Mutating a minibinder against a Sphingopyxis NIL domain-containing protein

The target was a NIL domain-containing protein from an unclassified Sphingopyxis, possibly just one domain of it, with this sequence: MTRQFRIVAYPDPQTLPRIIGVFAQRSLIPATLAARLCDGMVQIEVGFDDLDPATAAIVTAKLHEAVLVASARCDVIENAEDGCGAPATPTAAAA

The starting design was a 70-residue minibinder: MKEPKKIKFIFELEDGEPVEIELKIGEGKSATAYIEGNTLTITLKGKIPAELFEAMATILWSALLRRAQQ

Here is the predicted structure of the unmutated complex.
């Protein structure tokens, strides 16, 4: 089961160290990390080959709290049940 | 204290050229990093010390940012 964090953040020398620190604080070392500068922002993808779902949720919340992070989410990739984890449709189309 | 494993960062910045760095840590552990355009990619093999990963990522990220601002 592969999990990938998808993070959008501001391009600062401390951006990547802060994000890595969130993982390192929990002794998590990723299999892959990619950081791409795009339109004055940085898109970061952090991949894990085997990560506990509860831990992934905690880390995602910590990433949302991190300075310089605009958004963060964690996706599950290439498990037979990947499509079943889709959240409920956000249909609150209230104005 | 015995001689610690030696870790070298060897990278060259070239305009428009990919920069690839491979660190050999021993016992099949490695960290591979390259920069292509505005993308830094790091792949880790084996159980890499967190401090080494953090240091490598910090240095290469700073280099990418500096290059992109020029």
């Amino acid at each position: 089961m592969t999990r990938q964090f998808r993070i959008v953040a501001y391009p600062d020398p401390q951006t990547l160290p802060r994000i890595i620190g969130v993982f390192a604080q929990r002794s998590l070392i990723p299999a892959t990390l990619a950081a791409r500068l795009c339109d004055g922002m940085v898109q970061i993808e952090v991949g894990f080959d085997d990560l506990d779902p509860a831990t992934a949720a905690i880390v995602t919340a910590k990433l949302h709290e991190a300075v310089l992070v605009a958004s963060a989410r964690c996706d599950v990739i290439e498990n037979a049940e990947d499509g079943c984890g889709a959240p409920a449709t956000p249909t609150a189309a209230a104005a | 204290m015995k001689e610690p494993k030696k870790i070298k960062f060897i990278f060259e910045l070239e305009d428009g050229e990919p920069v690839e760095i491979e660190l050999k840590i021993g016992e099949g552990k490695s960290a591979t990093a390259y920069i292509e355009g505005n993308t830094l990619t790091i792949t880790l093999k084996g159980k890499i010390p967190a401090e080494l990963f953090e240091a490598m990522a910090t240095i290469l990220w700073s280099a990418l940012l500096r290059r992109a601002q020029q």

All structures and outcomes were computed, so each change in binding was a prediction rather than a measurement.

The site had two parts. The binder's fourth strand and the loop before it ran along a target strand, with binder Asn38, Leu40, Ile42 and Leu44 forming backbone hydrogen bonds to target Leu37, Ala35, Leu33 and Ala31, respectively. Alongside, the binder's helix covered a mostly nonpolar target surface that included Pro13, Leu16, Pro17 and Ile20. Each round mutated the best design so far, called the incumbent, and was judged against it.

Round 1 combined L40H + L44H + L64F. Binder Leu40 and Leu44 belonged to the strand pairing, with Leu44 also touching target Pro30, while Leu64 on the binder's helix rested on target Leu37. Benchmarked against the incumbent, the variant ranked far lower for predicted binding. It could not be placed reliably on the target. Polar histidines may have unsettled the strand, but no single mutation could be blamed.

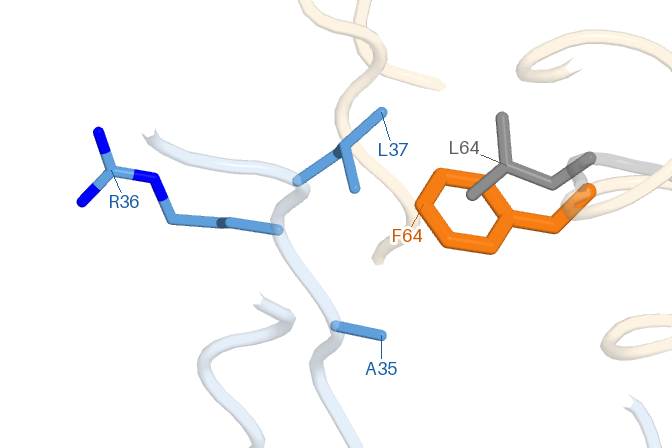
L64F is shown near target Ala35, Arg36 and Leu37, with the old side chain gray, the new one orange and target residues blue. Here and below, any dashes link polar atoms that lie close in one sampled model; the discussion ignores those that don't recur across predictions.

Round 2 tried A68I near the end of the binder's helix, where alanine grazed target Leu37. Carrying A68I, the binder was expected to attach less firmly. The isoleucine did settle against Leu37, so the contacts did not explain the loss. One possibility was that a beta-branched residue suited the helix less well than alanine.

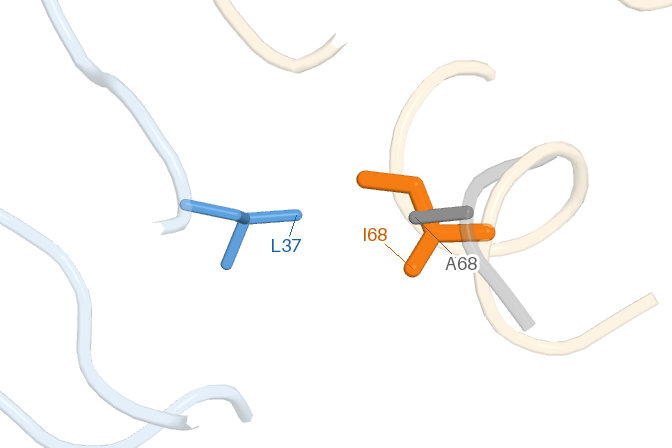
A68I is shown beside target Leu37.

Round 3 made I42T in the binder's fourth strand, where isoleucine both lay against target Leu33 and shared a backbone hydrogen bond with it. Relative to the incumbent, I42T seemed to strongly disfavor complex formation in the model. No dependable binding arrangement emerged. Threonine retains the branching that strands like, so the likely problem was a smaller, more polar side chain in a hydrophobic spot.

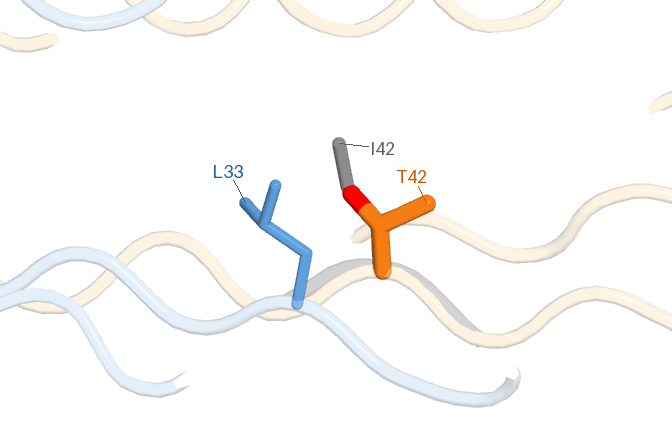
I42T is shown beside target Leu33.

Round 4 tested E54M on the binder's helix, where glutamate leaned on target Ile20. With this mutation, predicted binding was comparable, and the incumbent stayed. Methionine reached target Pro17 as well as Ile20, but binder Trp61 lost touch with target Leu37, perhaps cancelling any gain.

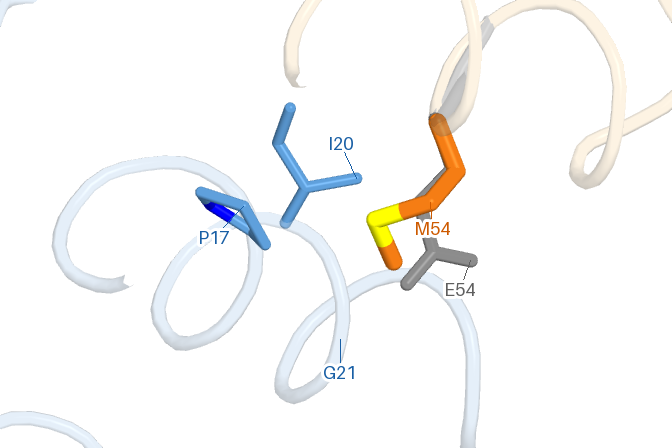
E54M is shown with target Pro17, Ile20 and Gly21.

Round 5 changed the binder's helix with F53W + E54Y + W61L. Phe53 had touched target Ile20, Pro30 and Leu33, and Glu54 had touched Ile20. Trp61 had hydrogen-bonded to the backbone of target Asp12 while nestling among Pro13, Leu16, Ala35, Leu37 and Val42. The prediction was a far worse binder. The complex was too uncertain to assign contacts. Leucine could supply neither tryptophan's broad ring nor its hydrogen bond donor, a plausible cause, although the other mutations may have contributed.

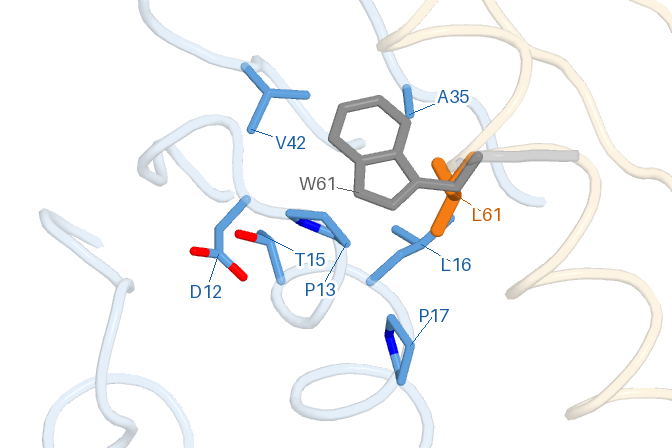
W61L is shown with the variant laid onto the earlier design's pose, near target Asp12, Pro13, Leu16, Ala35 and Val42.

Round 6 introduced A50Q on the binder's helix, where alanine only brushed target Ala24 and Ile29. The variant ranked about level with the incumbent for predicted binding and was not kept. Glutamine made fuller contact with both residues, and binder Trp61 gained contacts with target Pro11 and Thr15 and a hydrogen bond to the Pro13 backbone. These additions brought no evident benefit.

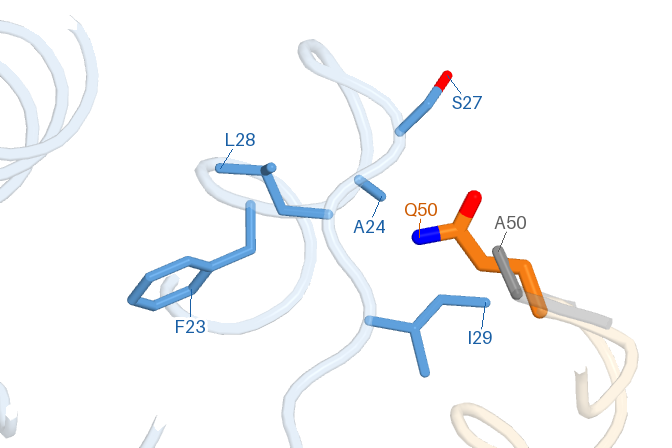
A50Q is shown with target Phe23, Ala24, Ser27, Leu28 and Ile29.

Round 7 placed A57K in the middle of the binder's helix, where alanine lightly touched target Leu16 and Ile20. Carrying A57K, the binder was predicted to attach much less firmly. It found no convincing position on the target, probably because a charged lysine would have been costly to bury against those hydrophobic residues.

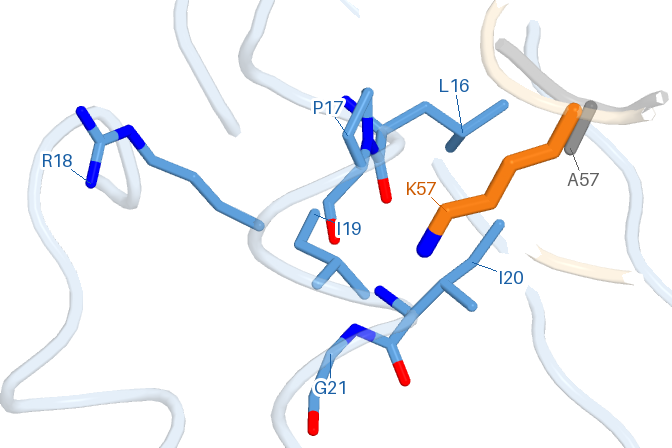
A57K is shown with the variant laid onto the earlier design's pose, near target Leu16, Pro17 and Ile20.

Round 8 combined F53M + W61D + L65M on the binder's helix. Phe53 had covered the target's Ile20 patch, Trp61 had sat in the pocket around target Leu16, and Leu65 had met target Pro11, Asp12, Pro13 and Leu37. Relative to the incumbent, the set appeared to weigh heavily against formation of the modelled complex. No trustworthy placement remained. Aspartate in a nonpolar pocket was the natural suspect, but it was not tested alone.

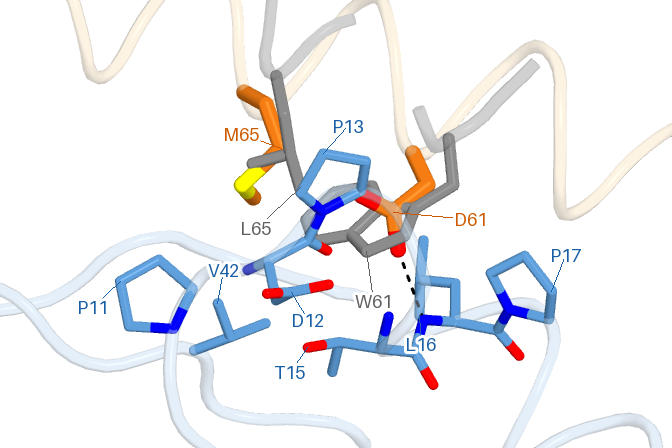
W61D + L65M is shown near target Pro11, Asp12, Pro13, Leu16 and Val42.

Round 9 made N38Q in a binder loop, where asparagine touched target Leu37 and paired with its backbone. With N38Q, binding was expected to be comparable, so the starting design remained the incumbent. Glutamine preserved both interactions, though binder Trp61 slipped away from Leu37. A similar side chain presumably mattered little to a bond made by the backbone.

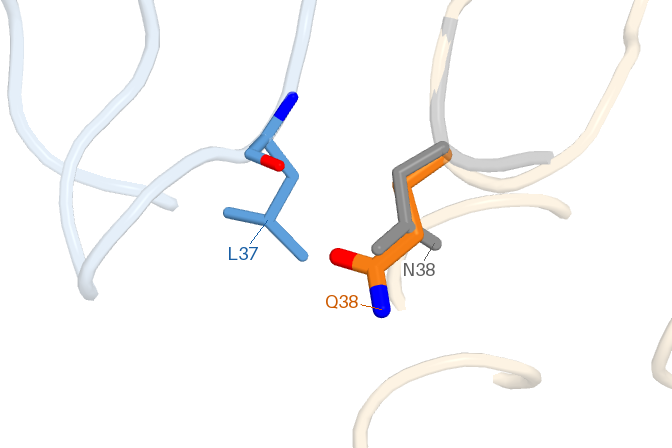
N38Q is shown beside target Leu37.

Round 10 tried E22I in the binder's second strand, where glutamate had no lasting contact with the target. The prediction was a better binder, and the variant became the incumbent. Isoleucine made no consistent target contact either, although binder Glu54 now reached target Pro17. The benefit was probably indirect: isoleucine favors strands and may have steadied the binder's fold.

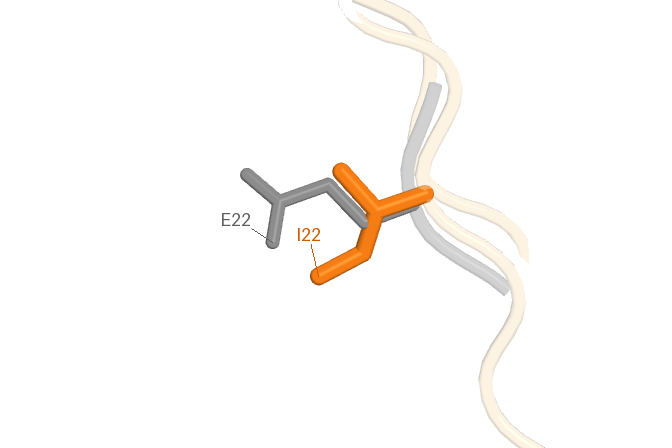
E22I is shown with no target residue close enough to be drawn.

Round 11 tested L64W on the binder's helix, where the incumbent's leucine no longer touched the target consistently. Benchmarked against the incumbent, the variant ranked far lower for computed binding. Tryptophan lay across target Ala35, Arg36 and Leu37. Some contacts appeared elsewhere, but binder Leu44, Phe53 and Glu54 lost their packing against target Pro30, Leu33 and Pro17, respectively. The bulky ring may have levered the rest of the interface out of position.

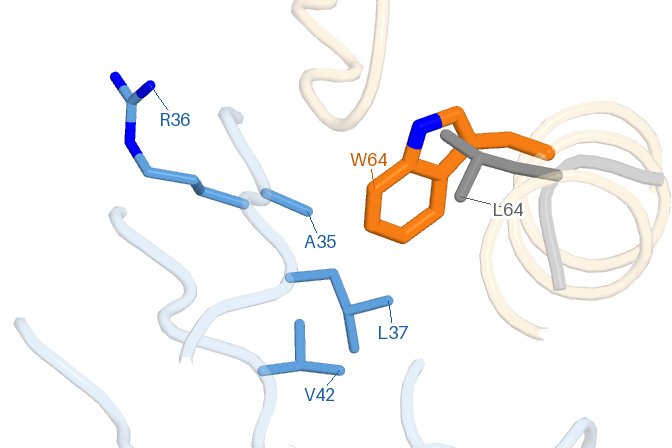
L64W is shown with target Ala35, Arg36, Leu37 and Val42.

Round 12 made F53Y on the binder's helix, where phenylalanine contacted target Ile20, Pro30 and Leu33. Carrying F53Y, the binder was expected to attach more firmly, and the mutation joined E22I in the incumbent. Tyrosine kept Ile20 and Pro30 but gave up Leu33, while binder Ile42, Lys47 and Leu64 picked up packing against target Leu33, Ile29 and Leu37, respectively. The added hydroxyl may have shifted the ring and let the surfaces settle together.

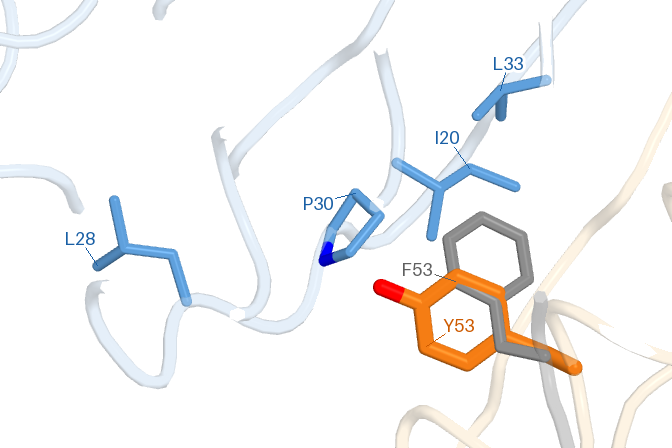
F53Y is shown with target Ile20, Leu28, Pro30 and Leu33.

Round 13 returned to E54M, with binder Glu54 resting on target Ile20. Relative to this incumbent, the mutation was predicted to disfavor complex formation. Methionine again spanned target Pro17 and Ile20, while target Ile29 exchanged its contact with binder Lys47 for contacts with Leu44 and Tyr53. These shifts did not clearly explain the loss, but a mutation that had been neutral in one background was unfavorable in another.

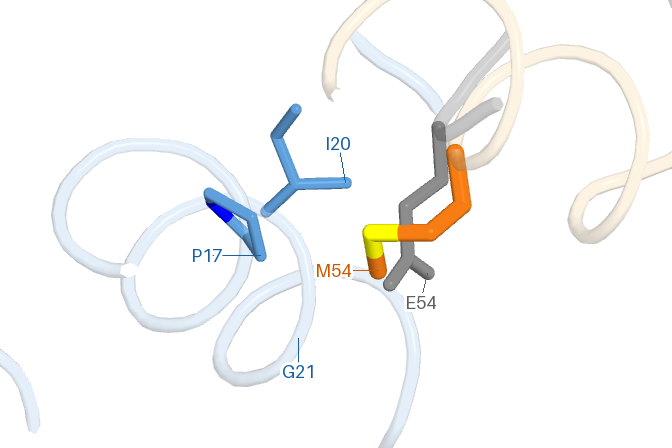
E54M is shown near target Pro17, Ile20 and Gly21.

Round 14 combined G28Y + L44T + T58R. Binder Gly28, in the third strand, had no regular target contact; Leu44, in the fourth, paired with the backbone of target Ala31; and Thr58, on the helix, touched target Pro17. With these mutations, binding was predicted to be better, and all three were carried forward.

Binder Tyr28 stayed out of the interface, Thr44 kept the pairing and added a hydrogen bond to the backbone of target Pro30, and Arg58 remained on Pro17. Among other shifts, binder Tyr53 reached target Ile29, and Trp61 traded target Ala35 for Leu37 and gained a hydrogen bond to the Pro13 backbone. Threonine's new bond may have secured the end of the strand, but the credit belonged to the set.

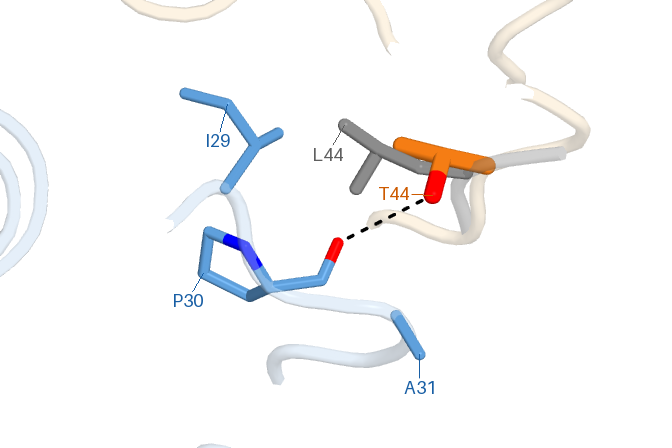
L44T is shown with target Ile29, Pro30 and Ala31.

Round 15 put K47P in a binder loop, where lysine hydrogen-bonded to the backbone of target Ser27. The prediction was essentially no change in binding, and the incumbent stayed. Proline made no persistent target contact, suggesting that the bond was worth little or that a stiffer loop made up for it.

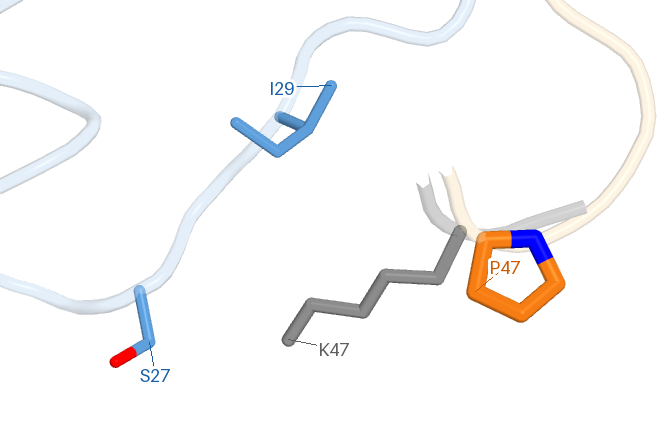
K47P is shown near target Ser27 and Ile29.

Round 16 tried L64D on the binder's helix, where leucine lay against target Leu37. The variant ranked far below the incumbent for predicted binding. No reliable complex was obtained. A carboxylate beside Leu37 would probably have lost its surrounding water without finding a partner. Together with L64W, this suggested limits on both size and charge at this position.

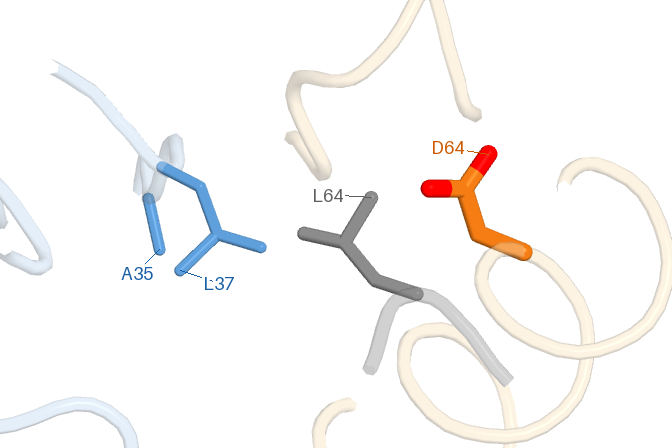
L64D is shown with target Ala35 and Leu37.

Round 17 tested A57L on the binder's helix, where alanine just reached target Leu16 and Ile20. Carrying A57L, the binder was expected to attach about as firmly as before, and the mutation was not kept. Leucine fitted against target Leu16, Ile20 and Leu33. Since there was room for it, lysine's earlier penalty more likely came from charge than from size alone.

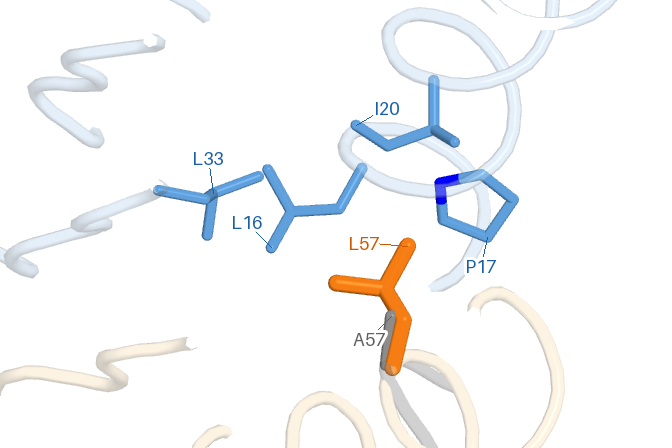
A57L is shown with target Leu16, Pro17, Ile20 and Leu33.

Round 18 made L65A on the binder's helix, where leucine contacted target Pro11, Pro13 and Leu37. Relative to the incumbent, L65A seemed to disfavor formation of the modelled complex. Alanine held none of those contacts, apparently being too short to cover the hydrophobic patch.

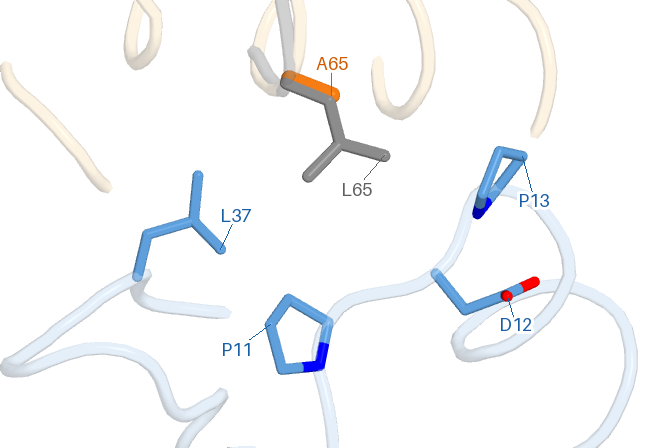
L65A is shown with target Pro11, Asp12, Pro13 and Leu37.

The best design overall came from round 14 and carried E22I + G28Y + L44T + F53Y + T58R. It ranked far above the starting design for predicted binding, and its interface was modelled with confidence. Its sequence was: MKEPKKIKFIFELEDGEPVEIILKIGEYKSATAYIEGNTLTITTKGKIPAELYEAMARILWSALLRRAQQ

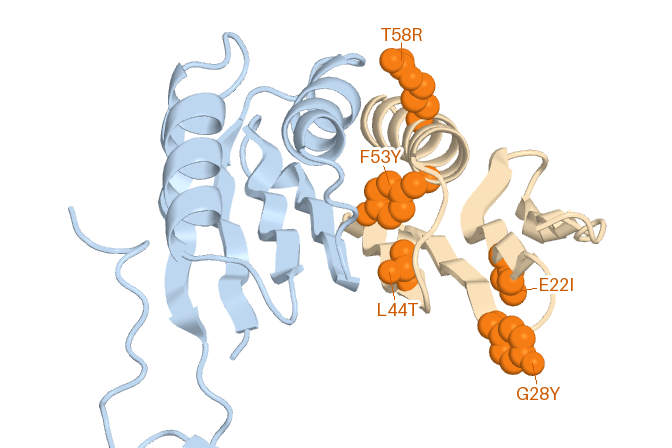
The whole final complex is shown with the target pale blue, the binder pale orange and the side chains that differ from the start as orange spheres.

Against this target, the predictions favored a binder that paired a strand with target Ala31 through Leu37 and covered the neighboring hydrophobic surface with a helix. Binder positions 38, 40, 42 and 44 supplied the backbone pairing, with hydrophobic isoleucine preferred to threonine at 42. On the helix, the favored residues were tyrosine at 53 against target Ile20 and Pro30, tryptophan at 61 to fill the pocket and bond to the target backbone, and leucines at 64 and 65 around target Leu37. The case for Trp61 rested on its contacts and on combined mutations, and Tyr28, Thr44 and Arg58 were likewise supported only as a group. Away from the interface, strand-forming isoleucine was favored at binder position 22.

The predictions argued against lysine at binder position 57, aspartate or bulky tryptophan at 64, and trimming 65 to alanine. They also gave no reward for the extra contacts made at binder positions 50, 54, 57 and 68, favoring instead an intact strand pairing and well-fitted side chains over the target's nonpolar patches.